Nanobody substitutions against DNA polymerase III subunit chi

The target is the alphaproteobacterial DNA polymerase III subunit chi, possibly a single domain of it: MNKFLSKPEINLYFIKSKFNFLVSKLCSDLMKKKKKLLINLKNNDEMNDLDKFLWTTPKDSFLPHRILEEKIDNLDHILLFNGNYLNYSYPKFFKILLVSPSVTIRKFKFFEKFLVFSYQSGSDSILKKKELENIGYNVKSFQEYDQMKWKVF

The starting nanobody is: DVQLVESGGGLVQPGGSLRLSCAASGRTSGILATGWFRQAPGKAREFVVAITSDGFILDAVSLEGRFTISRDNAKNTVYLQINSLRPEDTAVYYCASRDDNALGDLIYPELYDYWGQGTLVTVSS

The two are predicted to dock like this:
């Protein structure tokens, strides 16, 4: 019954606000929807900083999350890891990958949806909506242009 | 249940400005995002701009910053300021609300739960 495999969806977020703040907002939204999220960070320092931030965020501050380990619980909603996501085996029930601005992504495999963050402006980014669409991806681009103000293109 | 009423539409000259209002009543505490959409004759409903309850604003880049959304919480009213009006801005303008503030979902009309009746904006030469 899976004869209509679609290309992954790619959301490009060109940000000016701090990544950890924006991710905490997104995690809150996904928890409300019972969606699972895997977050790819550059290294242990960035991962520990986000982990600490998610535990200490004030409003709706309970965001259950873990750093990815060998044993994964079906109750996990948000998992953090570092390294190249192509080098790991992931649980199939995690369908969304969020990519930190410090991680360079060139391939989009294994997940249904990618949330790719960048501090570059959309005009200067190496990840261009038009180029990805030419390959056949379903792409949306969001540019933060002022504090909490965004454009979709 | 939420009721939305648009007002402020009318006939305006090219280059002019107009402010539309979207007054909300009923269970307004459940509104987490308010969006403006427009529909020109013979065209699909198009996303214009949205504001979330926590203050995030999403604009359509094709509108070149001519459309500004704002909110007055005391009046339960969301405003759309339209500047530098052009003939192609002629459309029925709708406000809509939803109980979800996810940024990536604000552009899809089918994800909004409540809709106003619309207000007509005509830009004539």
């Amino acid at each position: 019954m899976n004869k209509f495999l679609s290309k992954p969806e790619i959301n490009l977020y060109f940000i000016k606000s701090k990544f950890n703040f924006l991710v905490s907002k997104l995690c809150s939204d996904l928890m409300k929807k019972k969606k699972k999220l895997l977050i790819n960070l550059k290294n242990n320092d960035e991962m520990n900083d986000l982990d600490k931030f998610l535990w200490t965020t004030p409003k709706d501050s309970f965001l259950p999350h873990r750093i990815l380990e060998e044993k994964i619980d079906n109750l996990d909603h948000i998992l953090l890891f570092n390294g190249n996501y192509l080098n790991y085996s992931y649980p199939k029930f995690f369908k969304i990958l969020l990519v930190s601005p410090s991680v360079t992504i060139r391939k989009f495999k294994f997940f249904e949806k990618f949330l790719v963050f960048s501090y570059q402006s959309g005009s200067d980014s190496i990840l261009k909506k038009k180029e990805l669409e030419n390959i056949g991806y379903n792409v949306k681009s969001f540019q933060e242009y002022d504090q909490m103000k965004w454009k979709v293109f | 249940d939420v009721q939305l009423v648009e007002s402020g539409g009318g006939l305006v000259q090219p280059g002019g400005s107009l402010r539309l209002s979207c007054a909300a009543s009923g269970r307004t505490s459940g509104i987490l995002a308010t969006g403006w959409f427009r529909q020109a004759p013979g065209k699909a409903r198009e996303f214009v701009v949205a504001i979330t309850s926590d203050g995030f604003i999403l604009d359509a880049v094709s509108l070149e910053g001519r459309f500004t959304i704002s909110r007055d919480n005391a009046k339960n009213t969301v405003y759309l300021q339209i500047n530098s009006l052009r003939p192609e801005d002629t459309a029925v303008y709708y406000c809509a609300s939803r109980d979800d503030n996810a940024l990536g979902d604000l552009i899809y009309p089918e994800l909004y739960d409540y809709w106003g009746q619309g207000t007509l904006v005509t830009v004539s030469s």

Numbering runs sequentially along each chain, without an antibody scheme. The site combines a helical patch bearing target K25, D29 and K33 with a sheet that includes Y13, K140, F142 and K149 to F153. Binder residues 57, 59 and 61, in and just after CDR2, pair with the sheet through backbone hydrogen bonds, while CDR3 reaches both sheet and helix. All structures and binding effects here are computed, not measured, and may be mistaken.

The first design is D59T+D105L. Binder D59 hydrogen-bonds to target Y145 and the backbone of W150 and V152, while binder D105 forms a salt bridge with target K33. The predicted grip is far looser than at the start. No reliable pose emerges, and either lost carboxylate could be responsible.

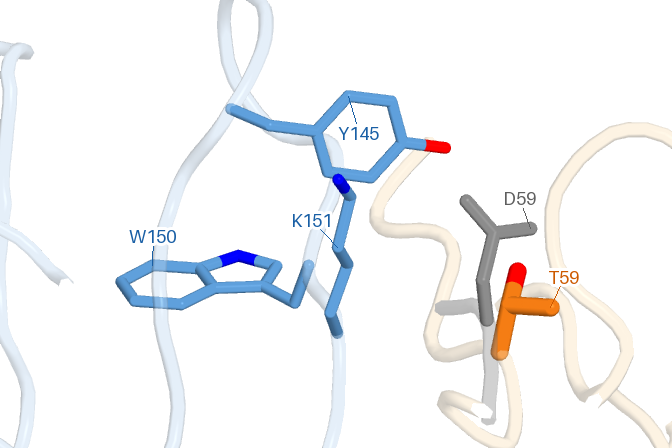
D59T beside target Y145, W150 and K151, with the old side chain gray, the new one orange and target residues blue. These views use one predicted model apiece and draw its polar contacts as dashes; the text counts only contacts that most of the models share.

Y108F removes the hydroxyl from a CDR3 tyrosine that hydrogen-bonds to target K140. Predicted affinity falls sharply. The polar contact may matter, but the complex is too uncertain to confirm this.

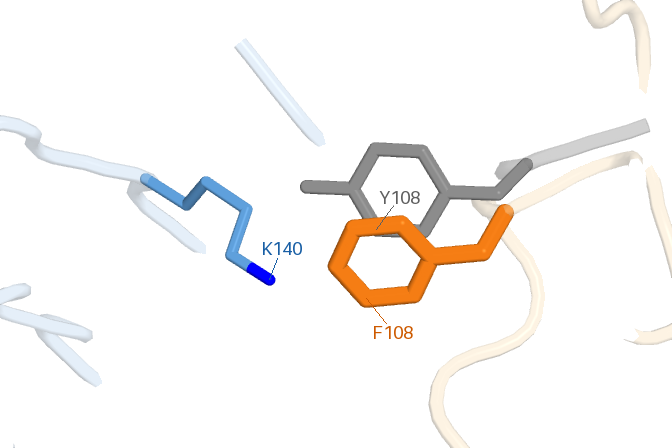
Y108F, laid onto the earlier design's pose, near target K140.

A102T enlarges a CDR3 alanine that grazes target D29 and K33. The computed verdict is an improved binder, and this becomes the baseline. Threonine adds only a faint touch on target L26, while binder F56 leaves target L22, so the contacts hardly explain the gain.

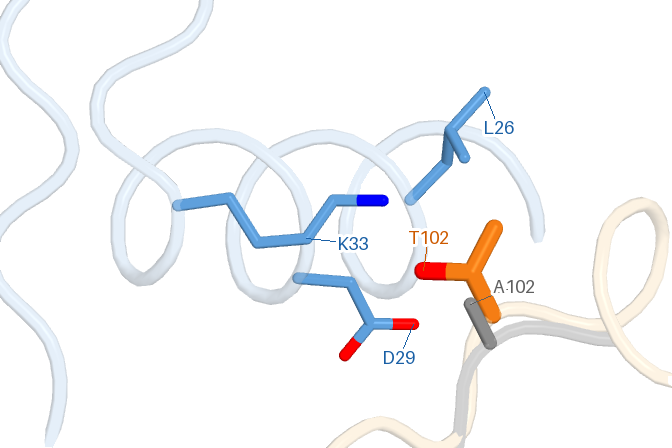
A102T beside target L26, D29 and K33.

F56S removes a CDR2 ring lying against target K25, M148 and W150. The binder is predicted to be less sticky. Serine just brushes M148, and the lost packing probably outweighs new polar links from binder D59 and T102 to target K151 and K33, respectively.

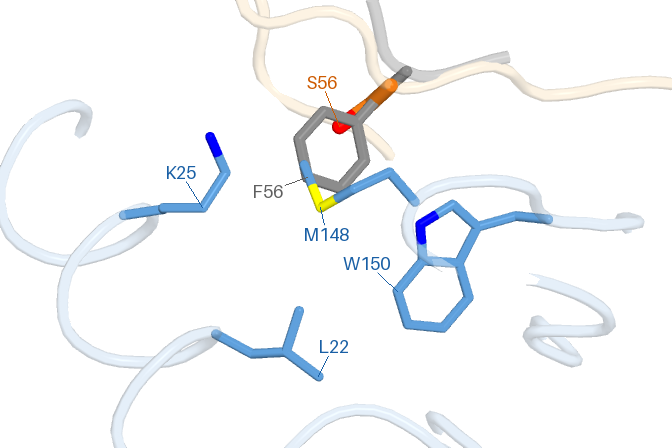
F56S among target L22, K25, M148 and W150.

D99R reverses the charge of a CDR3 residue with no lasting target contact. The modelled grip tightens, and the baseline becomes D99R+A102T. Arginine makes no lasting contact either, so any benefit is presumably indirect, perhaps through loop shape.

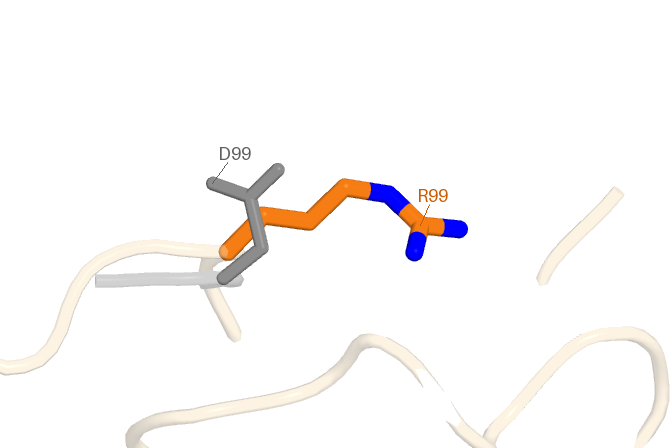
D99R, with no target residue close enough to draw.

G104V adds a side chain where CDR3 skims target N11, Y13 and F142. Expected affinity drops steeply. Valine rests against Y13 and F142, but binder I107 loses its contact with F142. A beta-branched residue may distort a turn that glycine accommodates easily.

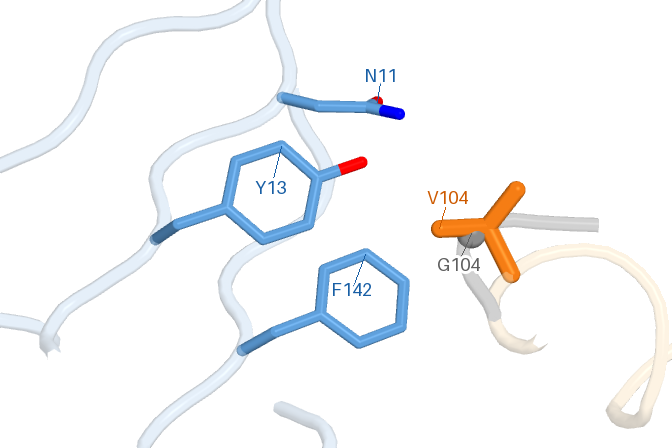
G104V facing target N11, Y13 and F142.

F56T replaces the ring, now resting on target K25 and M148, with a small polar group. The prediction is an impaired binder. Threonine keeps only M148, and binder V61 loses packing against target V152, so reduced coverage is a plausible cause.

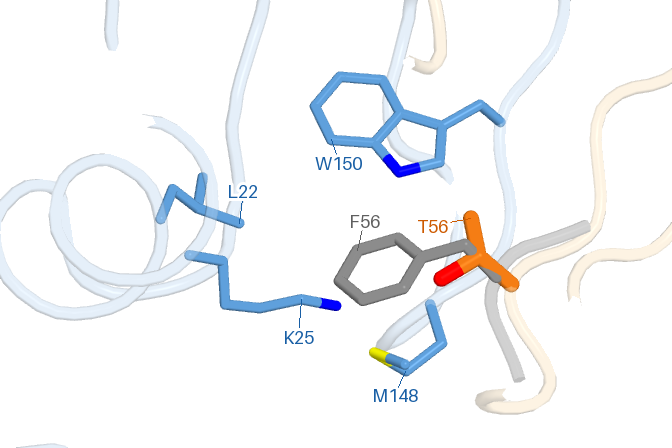
F56T among target L22, K25, M148 and W150.

F56W+T102A enlarges that same ring and reverts the threonine lightly touching target L26, D29 and K33. The pair makes the modelled binder less sticky. Tryptophan spreads over target F21, L22, K25, M148 and W150, while alanine loses L26. The reversion undoes an earlier gain, so tryptophan's own effect is unclear.

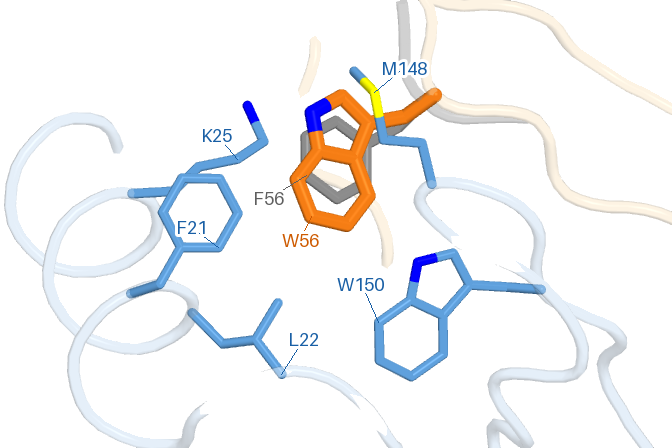
F56W against target F21, L22, K25, M148 and W150.

I57D puts a charge on a CDR2 residue whose backbone bonds to target M148 and W150. The predicted grip loosens. Those bonds persist and aspartate contacts target K149, but binder D59 loses its bond to target Y145. Isoleucine's preference for extended backbones may help align this segment.

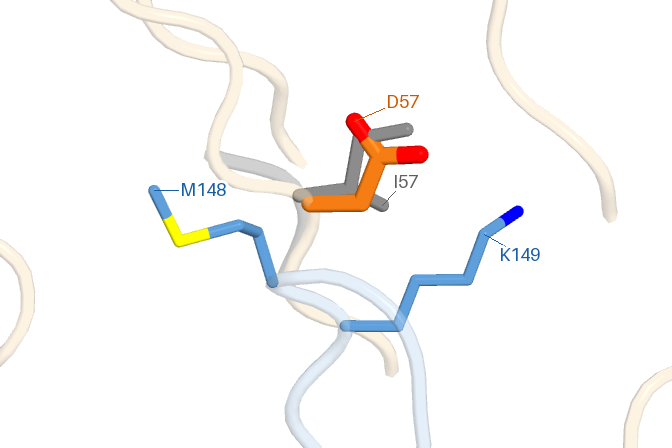
I57D beside target M148 and K149.

D100W replaces a CDR3 aspartate salt-bridged to target K33. Computed affinity decreases greatly. Tryptophan lies against target D29, K32 and K33, but on such a charged surface added bulk seems a poor trade for an ion pair.

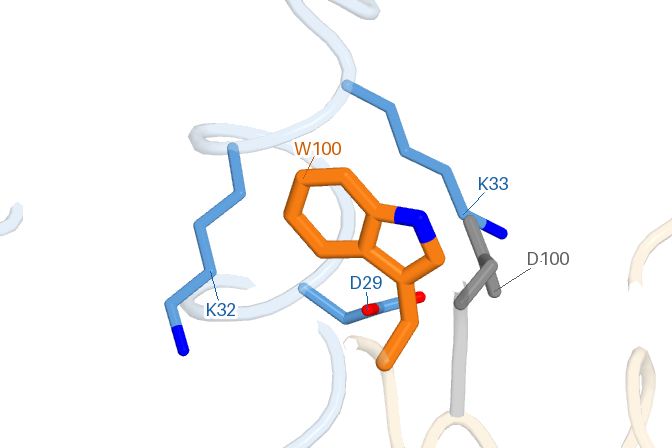
D100W facing target D29, K32 and K33.

G55F places a ring on a CDR2 glycine that grazes target M148. The verdict is weaker predicted binding. Phenylalanine gains no real contact, and may cost the loop a conformation that favors glycine.

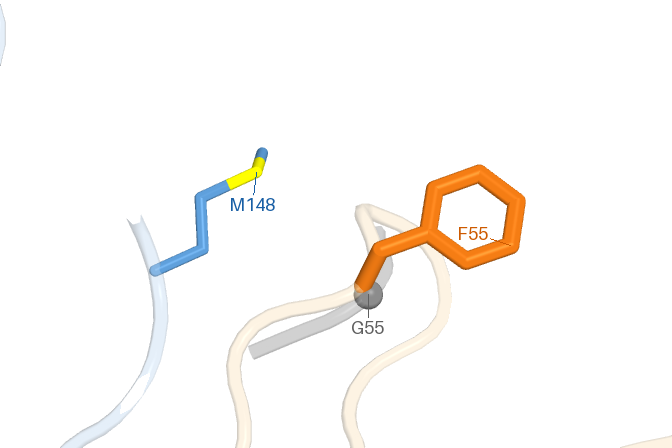
G55F near target M148.

D54E+I57F lengthens the acid paired with target K25 and puts a ring on the residue backbone-bonded to target M148 and W150. The binder is expected to be less sticky. Both interactions survive, with added packing on target K25 and K149. As with I57D, binder D59 loses its bond to target Y145, which hints at position 57 without isolating it.

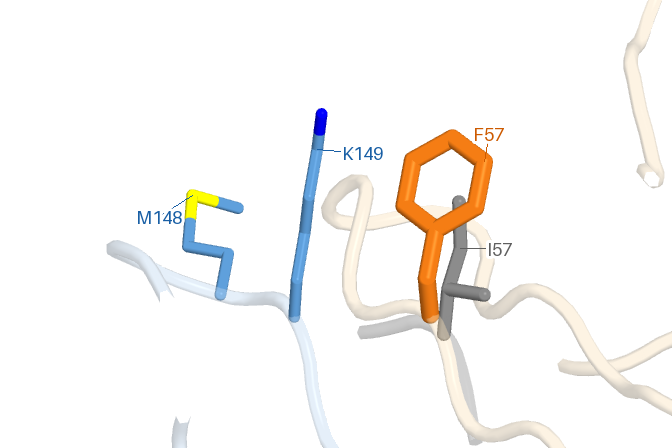
I57F beside target M148 and K149.

D59I+G104Y changes the aspartate bonded to target Y145 and the glycine near target N11, Y13 and F142. The predicted grip is about the same, and the baseline stands. Isoleucine keeps the backbone pairing and leans on target Y145 and K151, while tyrosine reaches target Y13, L26, F142 and W150. Gains and losses may cancel, but size alone seems not to explain the G104V result.

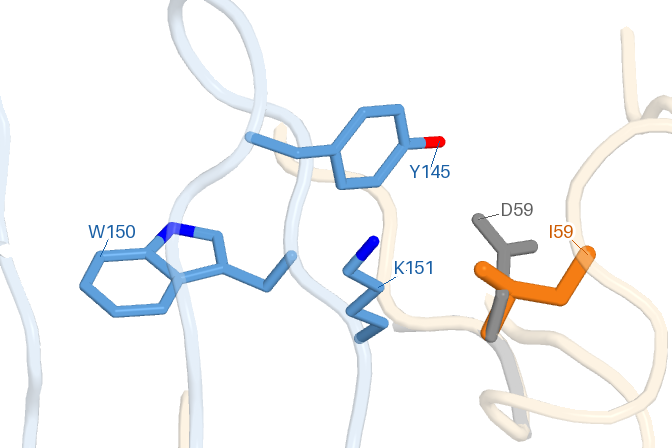
D59I beside target Y145, W150 and K151.

A33G removes a methyl group from a CDR1 residue that has no persistent target contact. Predicted affinity is much lower. Glycine has none either, so the contacts offer no explanation; the alanine may support the nanobody's own structure.

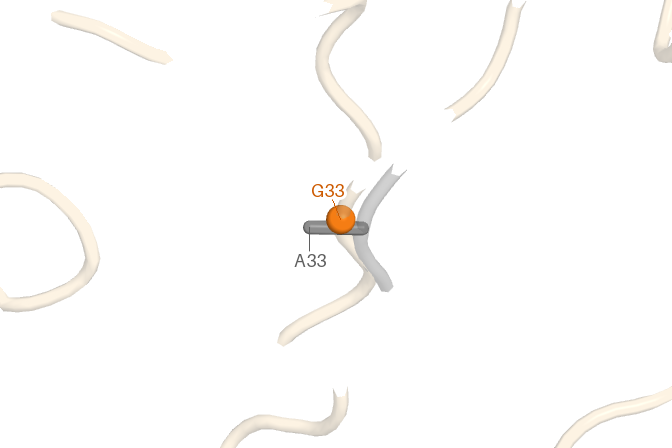
A33G, with no target residue close enough to draw.

F56T+N101P swaps the ring on target K25 and M148 for threonine, and a CDR3 asparagine skimming target K25 and D29 for proline. The computed verdict is an improvement, and both join the baseline. Threonine hydrogen-bonds to K25, proline sits against D29, and binder L103 gains target Y13. Since F56T alone does worse on the same baseline, proline appears to make the difference, perhaps by stiffening CDR3.

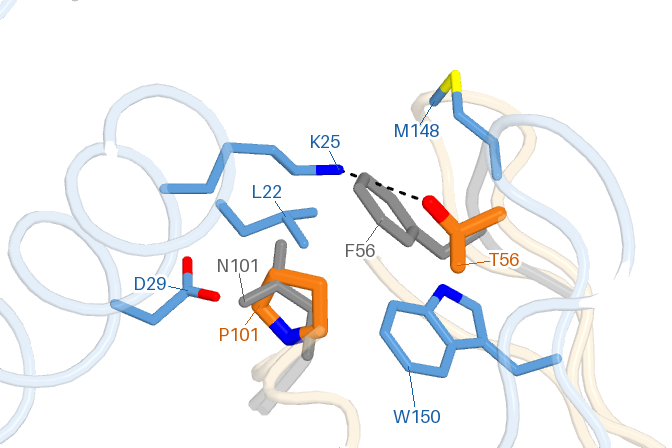
F56T+N101P with target L22, K25, D29, M148 and W150.

G104S+I107A alters the glycine near target N11, Y13 and F142 and trims a CDR3 isoleucine touching target K140 and V152. The modelled binder becomes less sticky. Serine meets F142, but alanine scarcely reaches V152. Lost packing, lost glycine flexibility or both could account for it.

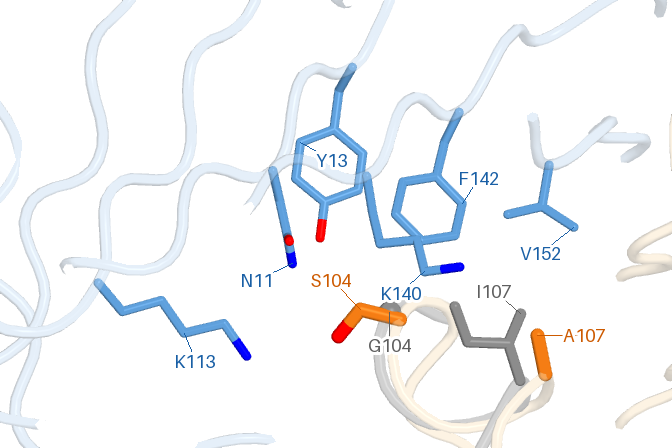
G104S+I107A with target N11, Y13, K113, K140, F142 and V152.

D100S+I107A combines the same trim with removal of an acid paired with target K33. The predicted grip is far looser. Serine only grazes target D29 and K33, and alanine holds no steady contact. The lost salt bridge echoes D100W, though the two substitutions cannot be separated here.

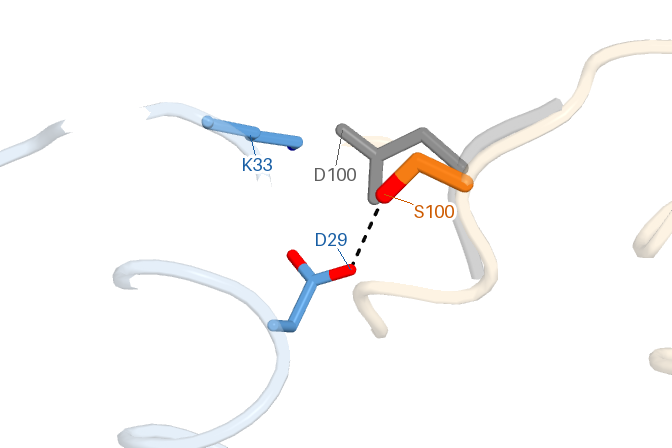
D100S near target D29 and K33.

Y108S shrinks the tyrosine, which in this baseline only brushes target K140. Predicted affinity is maintained, and the baseline is kept. Serine hydrogen-bonds to K140. Taken with Y108F, this suggests that the hydroxyl matters more than the ring, although the baselines differ.

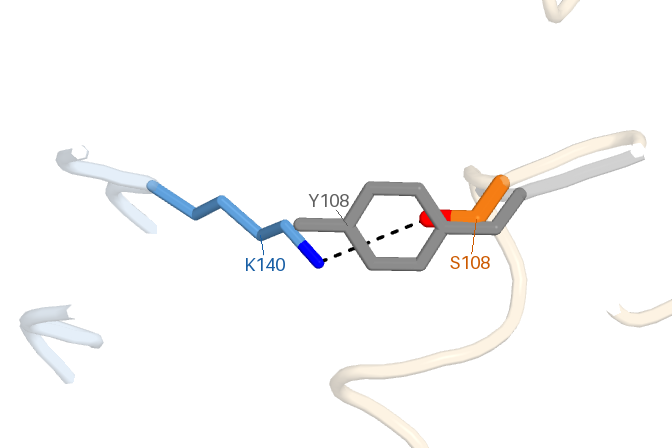
Y108S beside target K140.

The best design overall is F56T+D99R+N101P+A102T, with a confidently modelled interface and far better predicted binding than the start: DVQLVESGGGLVQPGGSLRLSCAASGRTSGILATGWFRQAPGKAREFVVAITSDGTILDAVSLEGRFTISRDNAKNTVYLQINSLRPEDTAVYYCASRRDPTLGDLIYPELYDYWGQGTLVTVSS

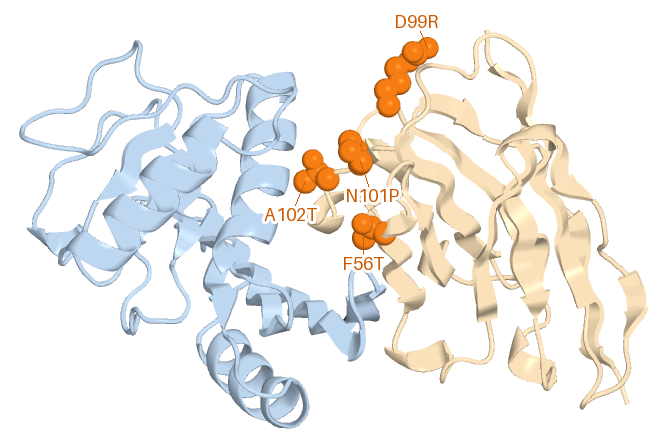
The final complex, with the target pale blue, the binder pale orange and side chains that differ from the start as orange spheres.

The predictions favor a binder that pairs with the target's sheet and offers acids to its helix. Binder I57, D59 and V61 supply the backbone bonds, while F47, L58, L103 and I107 provide nonpolar cover around target Y13, F142, W150 and V152. Binder D54 pairs with target K25, and binder D100 and D105 with target K33; the case for keeping an acid is clearest at 100. In CDR3, the favored choices are arginine at 99, proline at 101, threonine at 102 and probably a hydroxyl at 108. Threonine at 56 is favored only alongside P101.

The predictions disfavor shrinking binder F56 alone, putting aspartate at 57, phenylalanine at 55 or valine at 104, and replacing A33 with glycine. Trimming I107 is also suspect, though it appears only in pairs. Extra contact from a larger side chain is by itself a poor guide to predicted binding at this site.